Side-chain changes in a minibinder against a bacterial glycogen-binding domain protein

The target is a bacterial AMP-activated protein kinase glycogen-binding domain-containing protein, possibly just one domain of it.

Target sequence: MVKSCFKFLTVILLFSSCAWRWVKERIPPPSQRPDGKVLFLLDAPSAKSVFAAGEFNGWEYQTSGHRSIELKKNKNDVWEAAAVIPSGRYTYKYVLDSYTWILDPHNPLTVDDGTGNINSLLIVK

Starting binder: MSYRIIFHGFYDEDRGKPLKNAVKRSGDEYVLEYADGTTETMSEDELFDYLYDNYYKWIERLREEA

In silico complex, binder last:
Amino acid sequence: MVKSCFKFLTVILLFSSCAWRWVKERIPPPSQRPDGKVLFLLDAPSAKSVFAAGEFNGWEYQTSGHRSIELKKNKNDVWEAAAVIPSGRYTYKYVLDSYTWILDPHNPLTVDDGTGNINSLLIVK
Amino acid sequence: MSYRIIFHGFYDEDRGKPLKNAVKRSGDEYVLEYADGTTETMSEDELFDYLYDNYYKWIERLREEA
């Protein structure tokens, strides 16, 4: 194991700390922060707006909507929002540019409700 | 019509193999189907507690691999 790291690609990798910095971070599915809020993250660089819409907010996705969860691009050009969501199990999607509904590409869990609706699954404790 | 959870590249840490889906049967019973064709049965409460815990571990694994 150490020998494969010893291939002197690794000495060029004295910038190794640099090489480790070059490993792309994967965008995680929604998770609860220590403060209890749910953190939504989405890699959608071509989108002009992003909302998280689901059972947790009545599927609202309008800027003027009281329950709307609007994501904002952070410093890493990733769409981000943190929202208070009660304990429960929720289906959801992202709404891009006010009309394009997508499953969460970072979430490995989807639900088929048996009626033709397929949505991403969020579990909050 | 059956309610089911479909898994997309979701690794079950405790069983060491990928989950494929979890299909609701009667009331609170789910049948988990794994990629190797084996199955397991869990109550609804057992399943969602398990998914929550395994999901968090899976998230941590993603960050380490990124």

Every structure here is predicted, and every effect comes from comparing computed interfaces rather than from measurement.

The first candidate combines M1S, E44D and I59R, and it is predicted to improve binding. D44, in the binder's helix, keeps the salt bridge to target R89, while S1 only grazes target G114 and R59 gives up the isoleucine's contact with target P29. These contacts don't explain the gain, but all three changes enter the baseline.

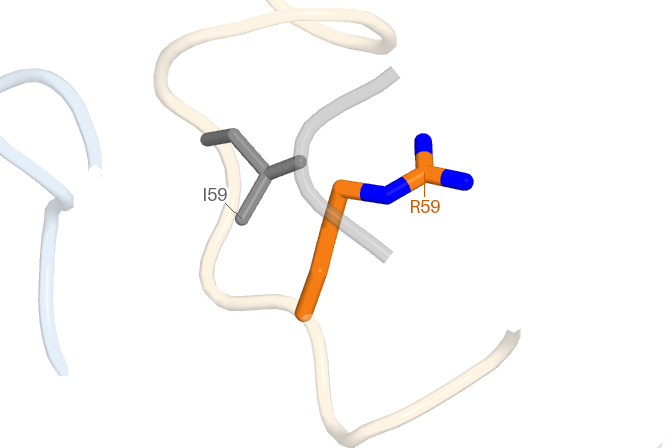
I59R, with the old side chain gray and the new one orange; target residues, blue in close-ups, are too distant to appear here. Dashes in these pictures mark polar contacts in a single prediction; only those that persist from model to model count as bonds in the text.

With Y3W, Y52E and E64S, modelled binding drops sharply. The binder's Y52 lies against target I123 and K125 and hydrogen-bonds to Q32; glutamate keeps only the K125 contact. W3 loses target D113, two neighbouring salt bridges disappear, and position 64 stays off the interface. Putting a charge beside hydrophobic I123 is a plausible culprit, though not an isolated one. The baseline stands.

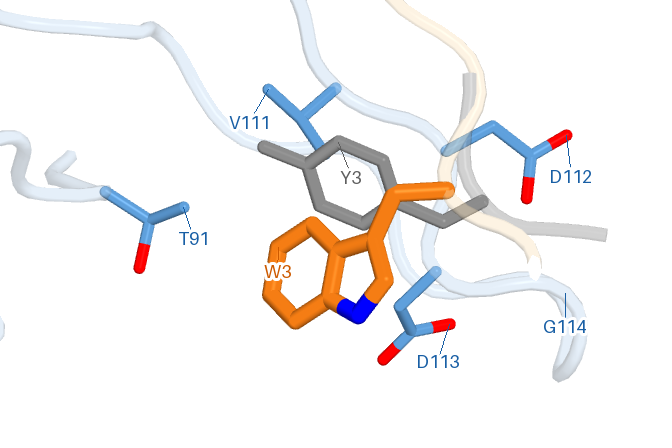
Y3W beside target T91, V111, D112, D113 and G114.

The predicted interaction benefits from R15K. Neither side chain at this loop position holds a target contact, so the effect looks indirect. Elsewhere, the binder's F10 picks up target P108 and its Y56 meets target S31 and the Q32 backbone, although its L51 loosens from target I123. R15K joins the baseline.

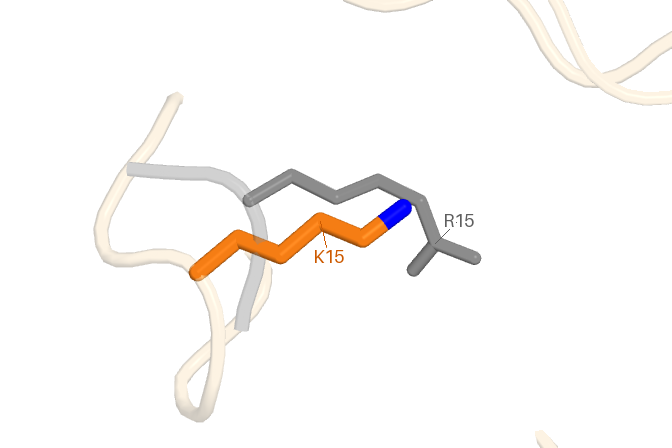
R15K, with no target residue near enough to draw.

Together, S2P, Y3I and I6Y are expected to impair binding, and they are dropped. Position 2 remains marginal, and I3 loses target V111. In the binder's strand, Y6 still pairs with the backbone of target T110 but lacks a second hydrogen bond to that residue.

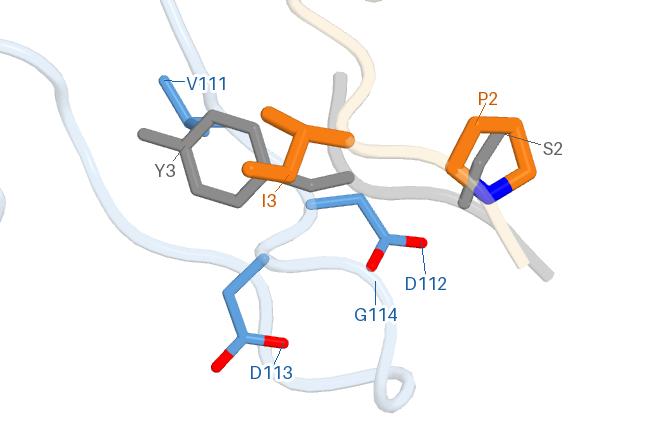
Y3I and S2P beside target V111, D112, D113 and G114.

After S1H, H8M and A66L, computed binding moves downward. Methionine keeps the contacts with target P108 but cannot replace histidine's hydrogen bond to target T110. H1 trades a hydrogen bond to target G114 for simple packing, and L66 reaches target L41. The binder also shifts and its F10 loses both partners, so blame is hard to assign. None is kept.

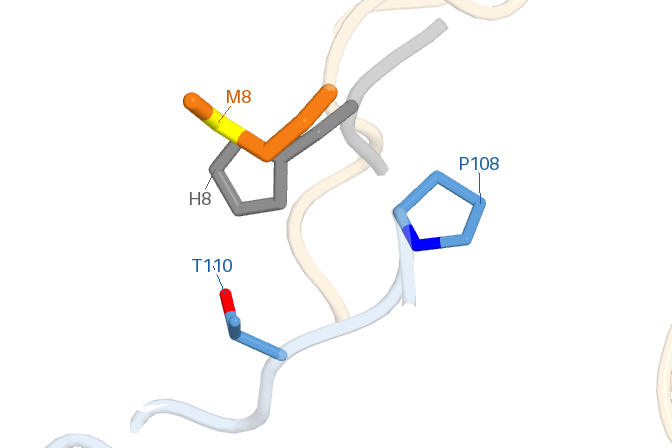
H8M beside target P108 and T110.

With Y3I alone, the predicted interaction is essentially unaffected, and the baseline keeps tyrosine. Isoleucine retains target D113 and again loses V111, so that contact seems dispensable. The earlier setback probably involved S2P, I6Y or the combination.

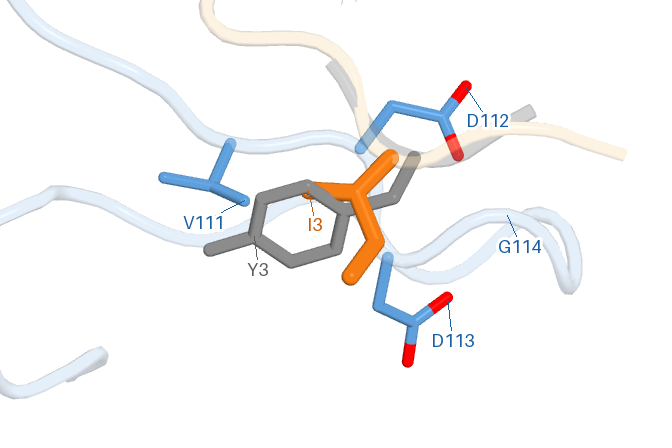
Y3I beside target V111, D112, D113 and G114.

F10L is predicted to weaken binding. Phenylalanine in this binder loop spans target P108 and L109, whereas leucine reaches only P108. The broader ring probably covers this hydrophobic patch better, and it stays.

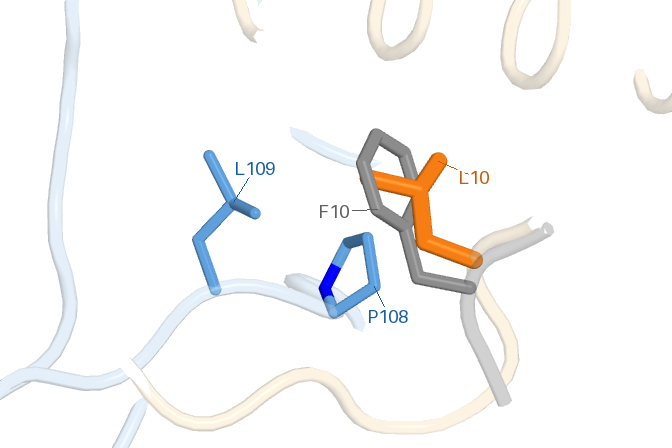
F10L beside target P108 and L109.

Modelled binding after D44G, F48V and L62I moves neither up nor down. Both salt bridges to target R89 vanish, which suggests they add little. V48 loses target I123, but the binder's L51 takes up that contact, perhaps compensating, and I62 still meets target R26. The baseline is unchanged.

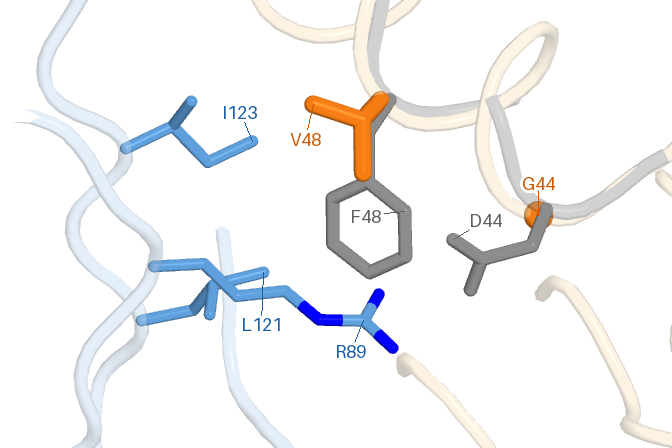
F48V and D44G beside target R89, L121 and I123.

With I5T, F48Q and Y52W, the computed interaction suffers badly. T5 leaves target L121 for V111, Q48 swaps packing against target I123 for hydrogen bonds to G88, R89 and V124, and W52 loses the bond to target Q32. The binder shifts as well. New polar contacts may be poor payment for hydrophobic ones here, and the candidate is discarded.

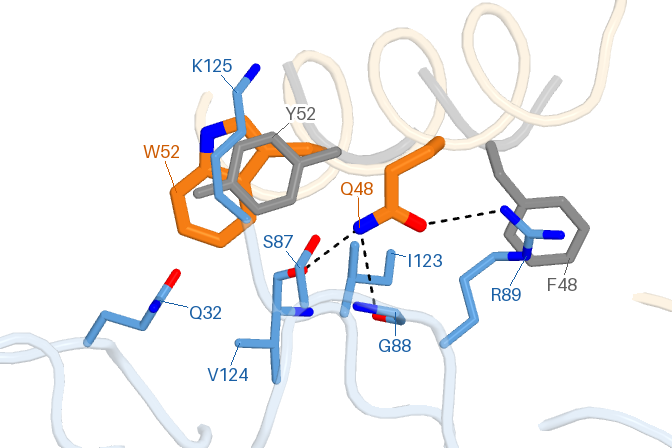
F48Q and Y52W among target Q32, G88, R89, I123, V124 and K125.

The combination of Y3L, F10L and Y52Q is expected to impair binding, and is set aside. Both leucines keep their predecessors' partners, so ring coverage at position 10 is not simply a matter of reach. Q52 still rests against target I123 and K125 but makes no bond to Q32. Since F10L is unfavorable alone, Y52Q need not be responsible.

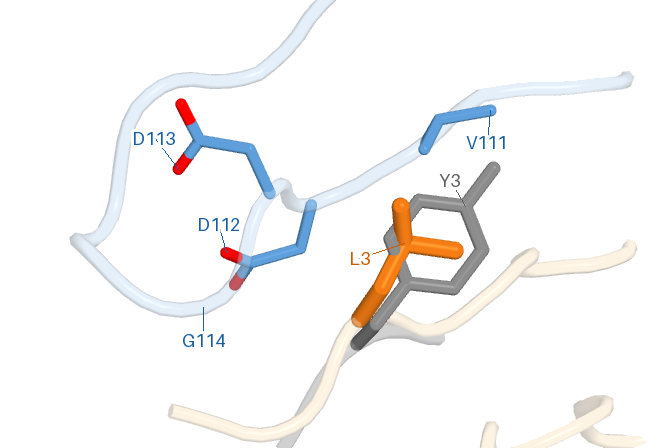
Y3L beside target V111, D112, D113 and G114.

After R4K, predicted binding stays about level. This strand position pairs with target D112 through its backbone, which lysine does just as arginine does. Some added packing against D112 brings no clear benefit, so arginine remains.

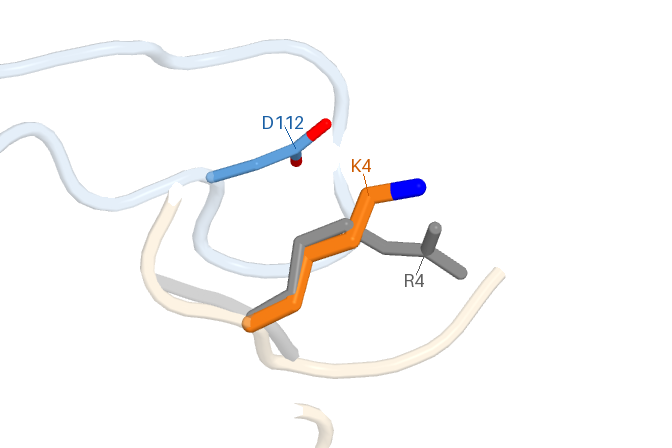
R4K beside target D112.

For I6T, Y52R and R59K, the modelled interaction suffers heavily. T6 loses the second bond to target T110, and R52 the bond to target Q32. In the current baseline, the binder's R59 hydrogen-bonds to target S31 and the P29 backbone; lysine keeps only the packing. Arginine beside target K125 may also be repelled. These effects can't be separated, and nothing carries forward.

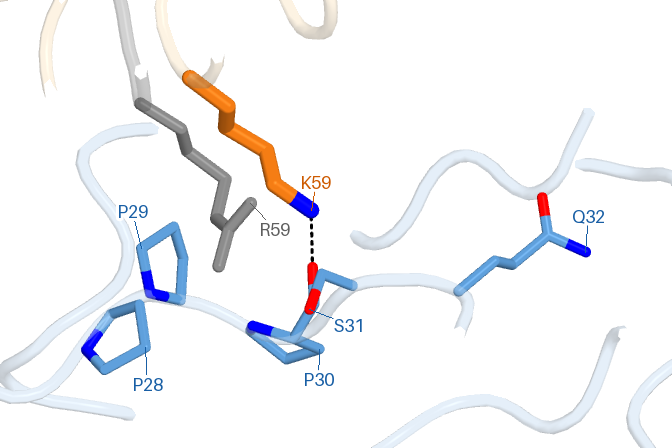
R59K beside target P28, P29, P30, S31 and Q32.

F7L is predicted to impair binding. Leucine still contacts target L109 from the strand, but the binder's Y56 and R59 lose contacts along target P29 to Q32. The ring may help seat the helix against the target, and the baseline keeps it.

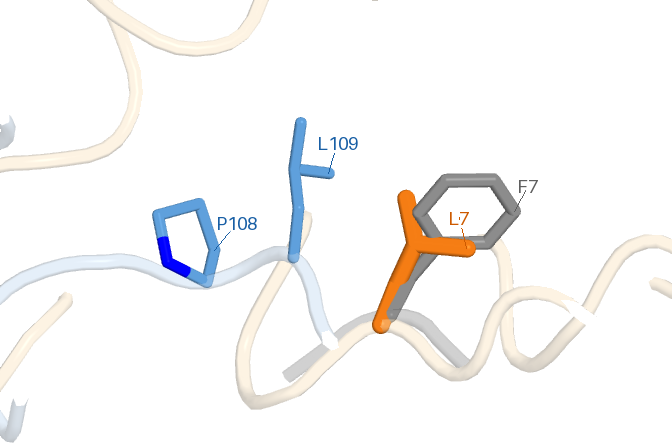
F7L beside target P108 and L109.

Computed binding after Y56Q hardly moves. Glutamine gives up tyrosine's contact with target S31 and its bond to the Q32 backbone, so these are unlikely to explain the gain from R15K by themselves. Tyrosine is retained.

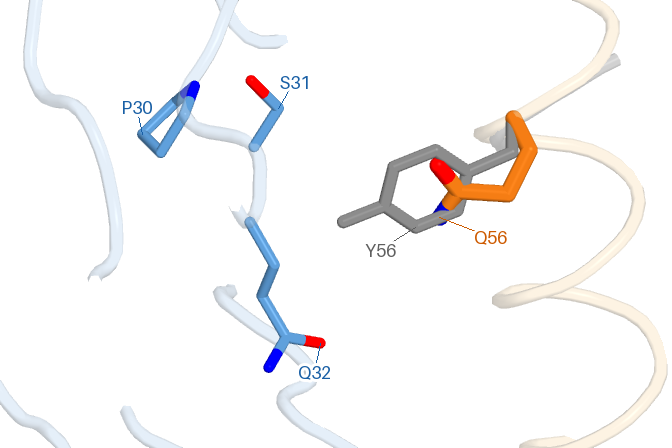
Y56Q beside target P30, S31 and Q32.

With D45G, the predicted interaction is much the same. The salt bridge to target R89 goes without evident cost, perhaps because water competes well for those charges. The change is not adopted.

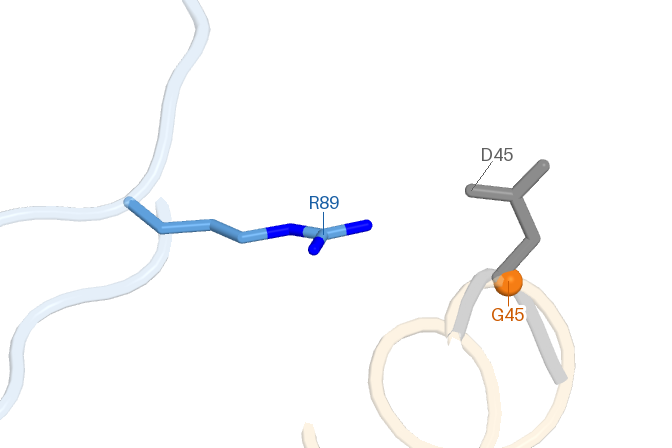
D45G beside target R89.

I6A, F48Q and L51Y together are expected to weaken binding greatly, and are rejected. A6 loses the second bond to target T110, and Q48 keeps target I123 but loses R89. Y51 gains packing against target L109 and I123, while the binder's F10 loses its own contact with L109. Both candidates carrying F48Q fare very poorly, although neither isolates it.

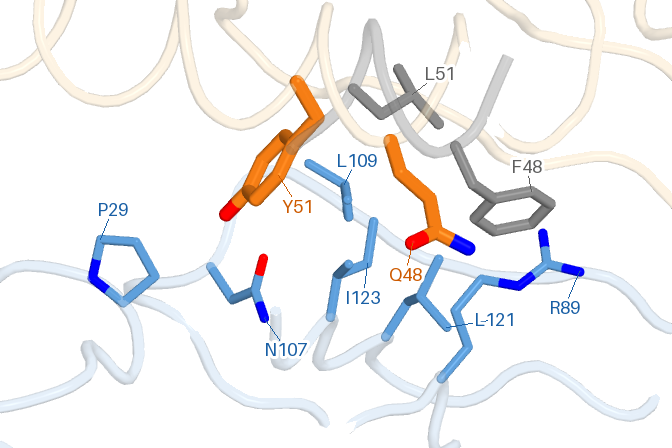
F48Q and L51Y among target P29, R89, N107, L109, L121 and I123.

The best design overall carries M1S, R15K, E44D and I59R. Its interface is modelled with confidence, and it is predicted to bind far better than the starting binder.

Final binder: SSYRIIFHGFYDEDKGKPLKNAVKRSGDEYVLEYADGTTETMSDDELFDYLYDNYYKWRERLREEA

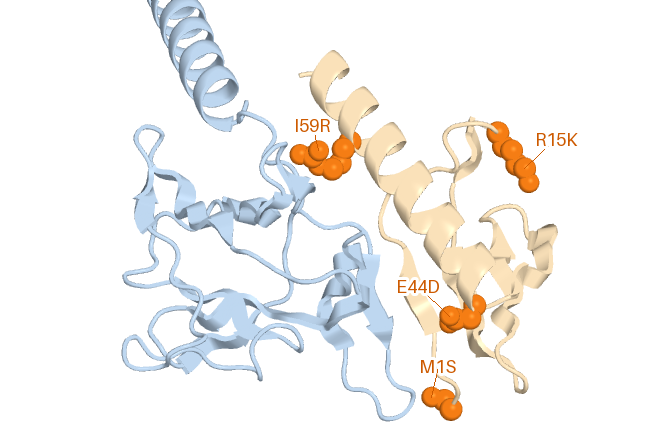
The final complex, with the target pale blue, the binder pale orange and the side chains that differ from the start as orange spheres.

The predictions favor a binder whose backbone at positions 4, 6 and 8 pairs with target D112, T110 and P108, with phenylalanines at 7 and 10 covering the patch around target L109. Those rings have the clearest support, since leucine at either position alone lowers predicted binding.

Combined changes suggest, less firmly, keeping I6 and H8 against target T110, hydrophobic side chains at 5 and 48 near target L121 and I123, and tyrosine at 52, which both packs and hydrogen-bonds to target Q32. Lysine is favored over arginine at 15 for unclear reasons, while S1, D44 and R59 are supported only as a group. Positions 3, 4 and 56 and the acids facing target R89 show some latitude. What the predictions argue against is shrinking the rings at 7 and 10, making the hydrophobic contacts polar, replacing Y52, or disturbing the hydrogen bonds to target T110.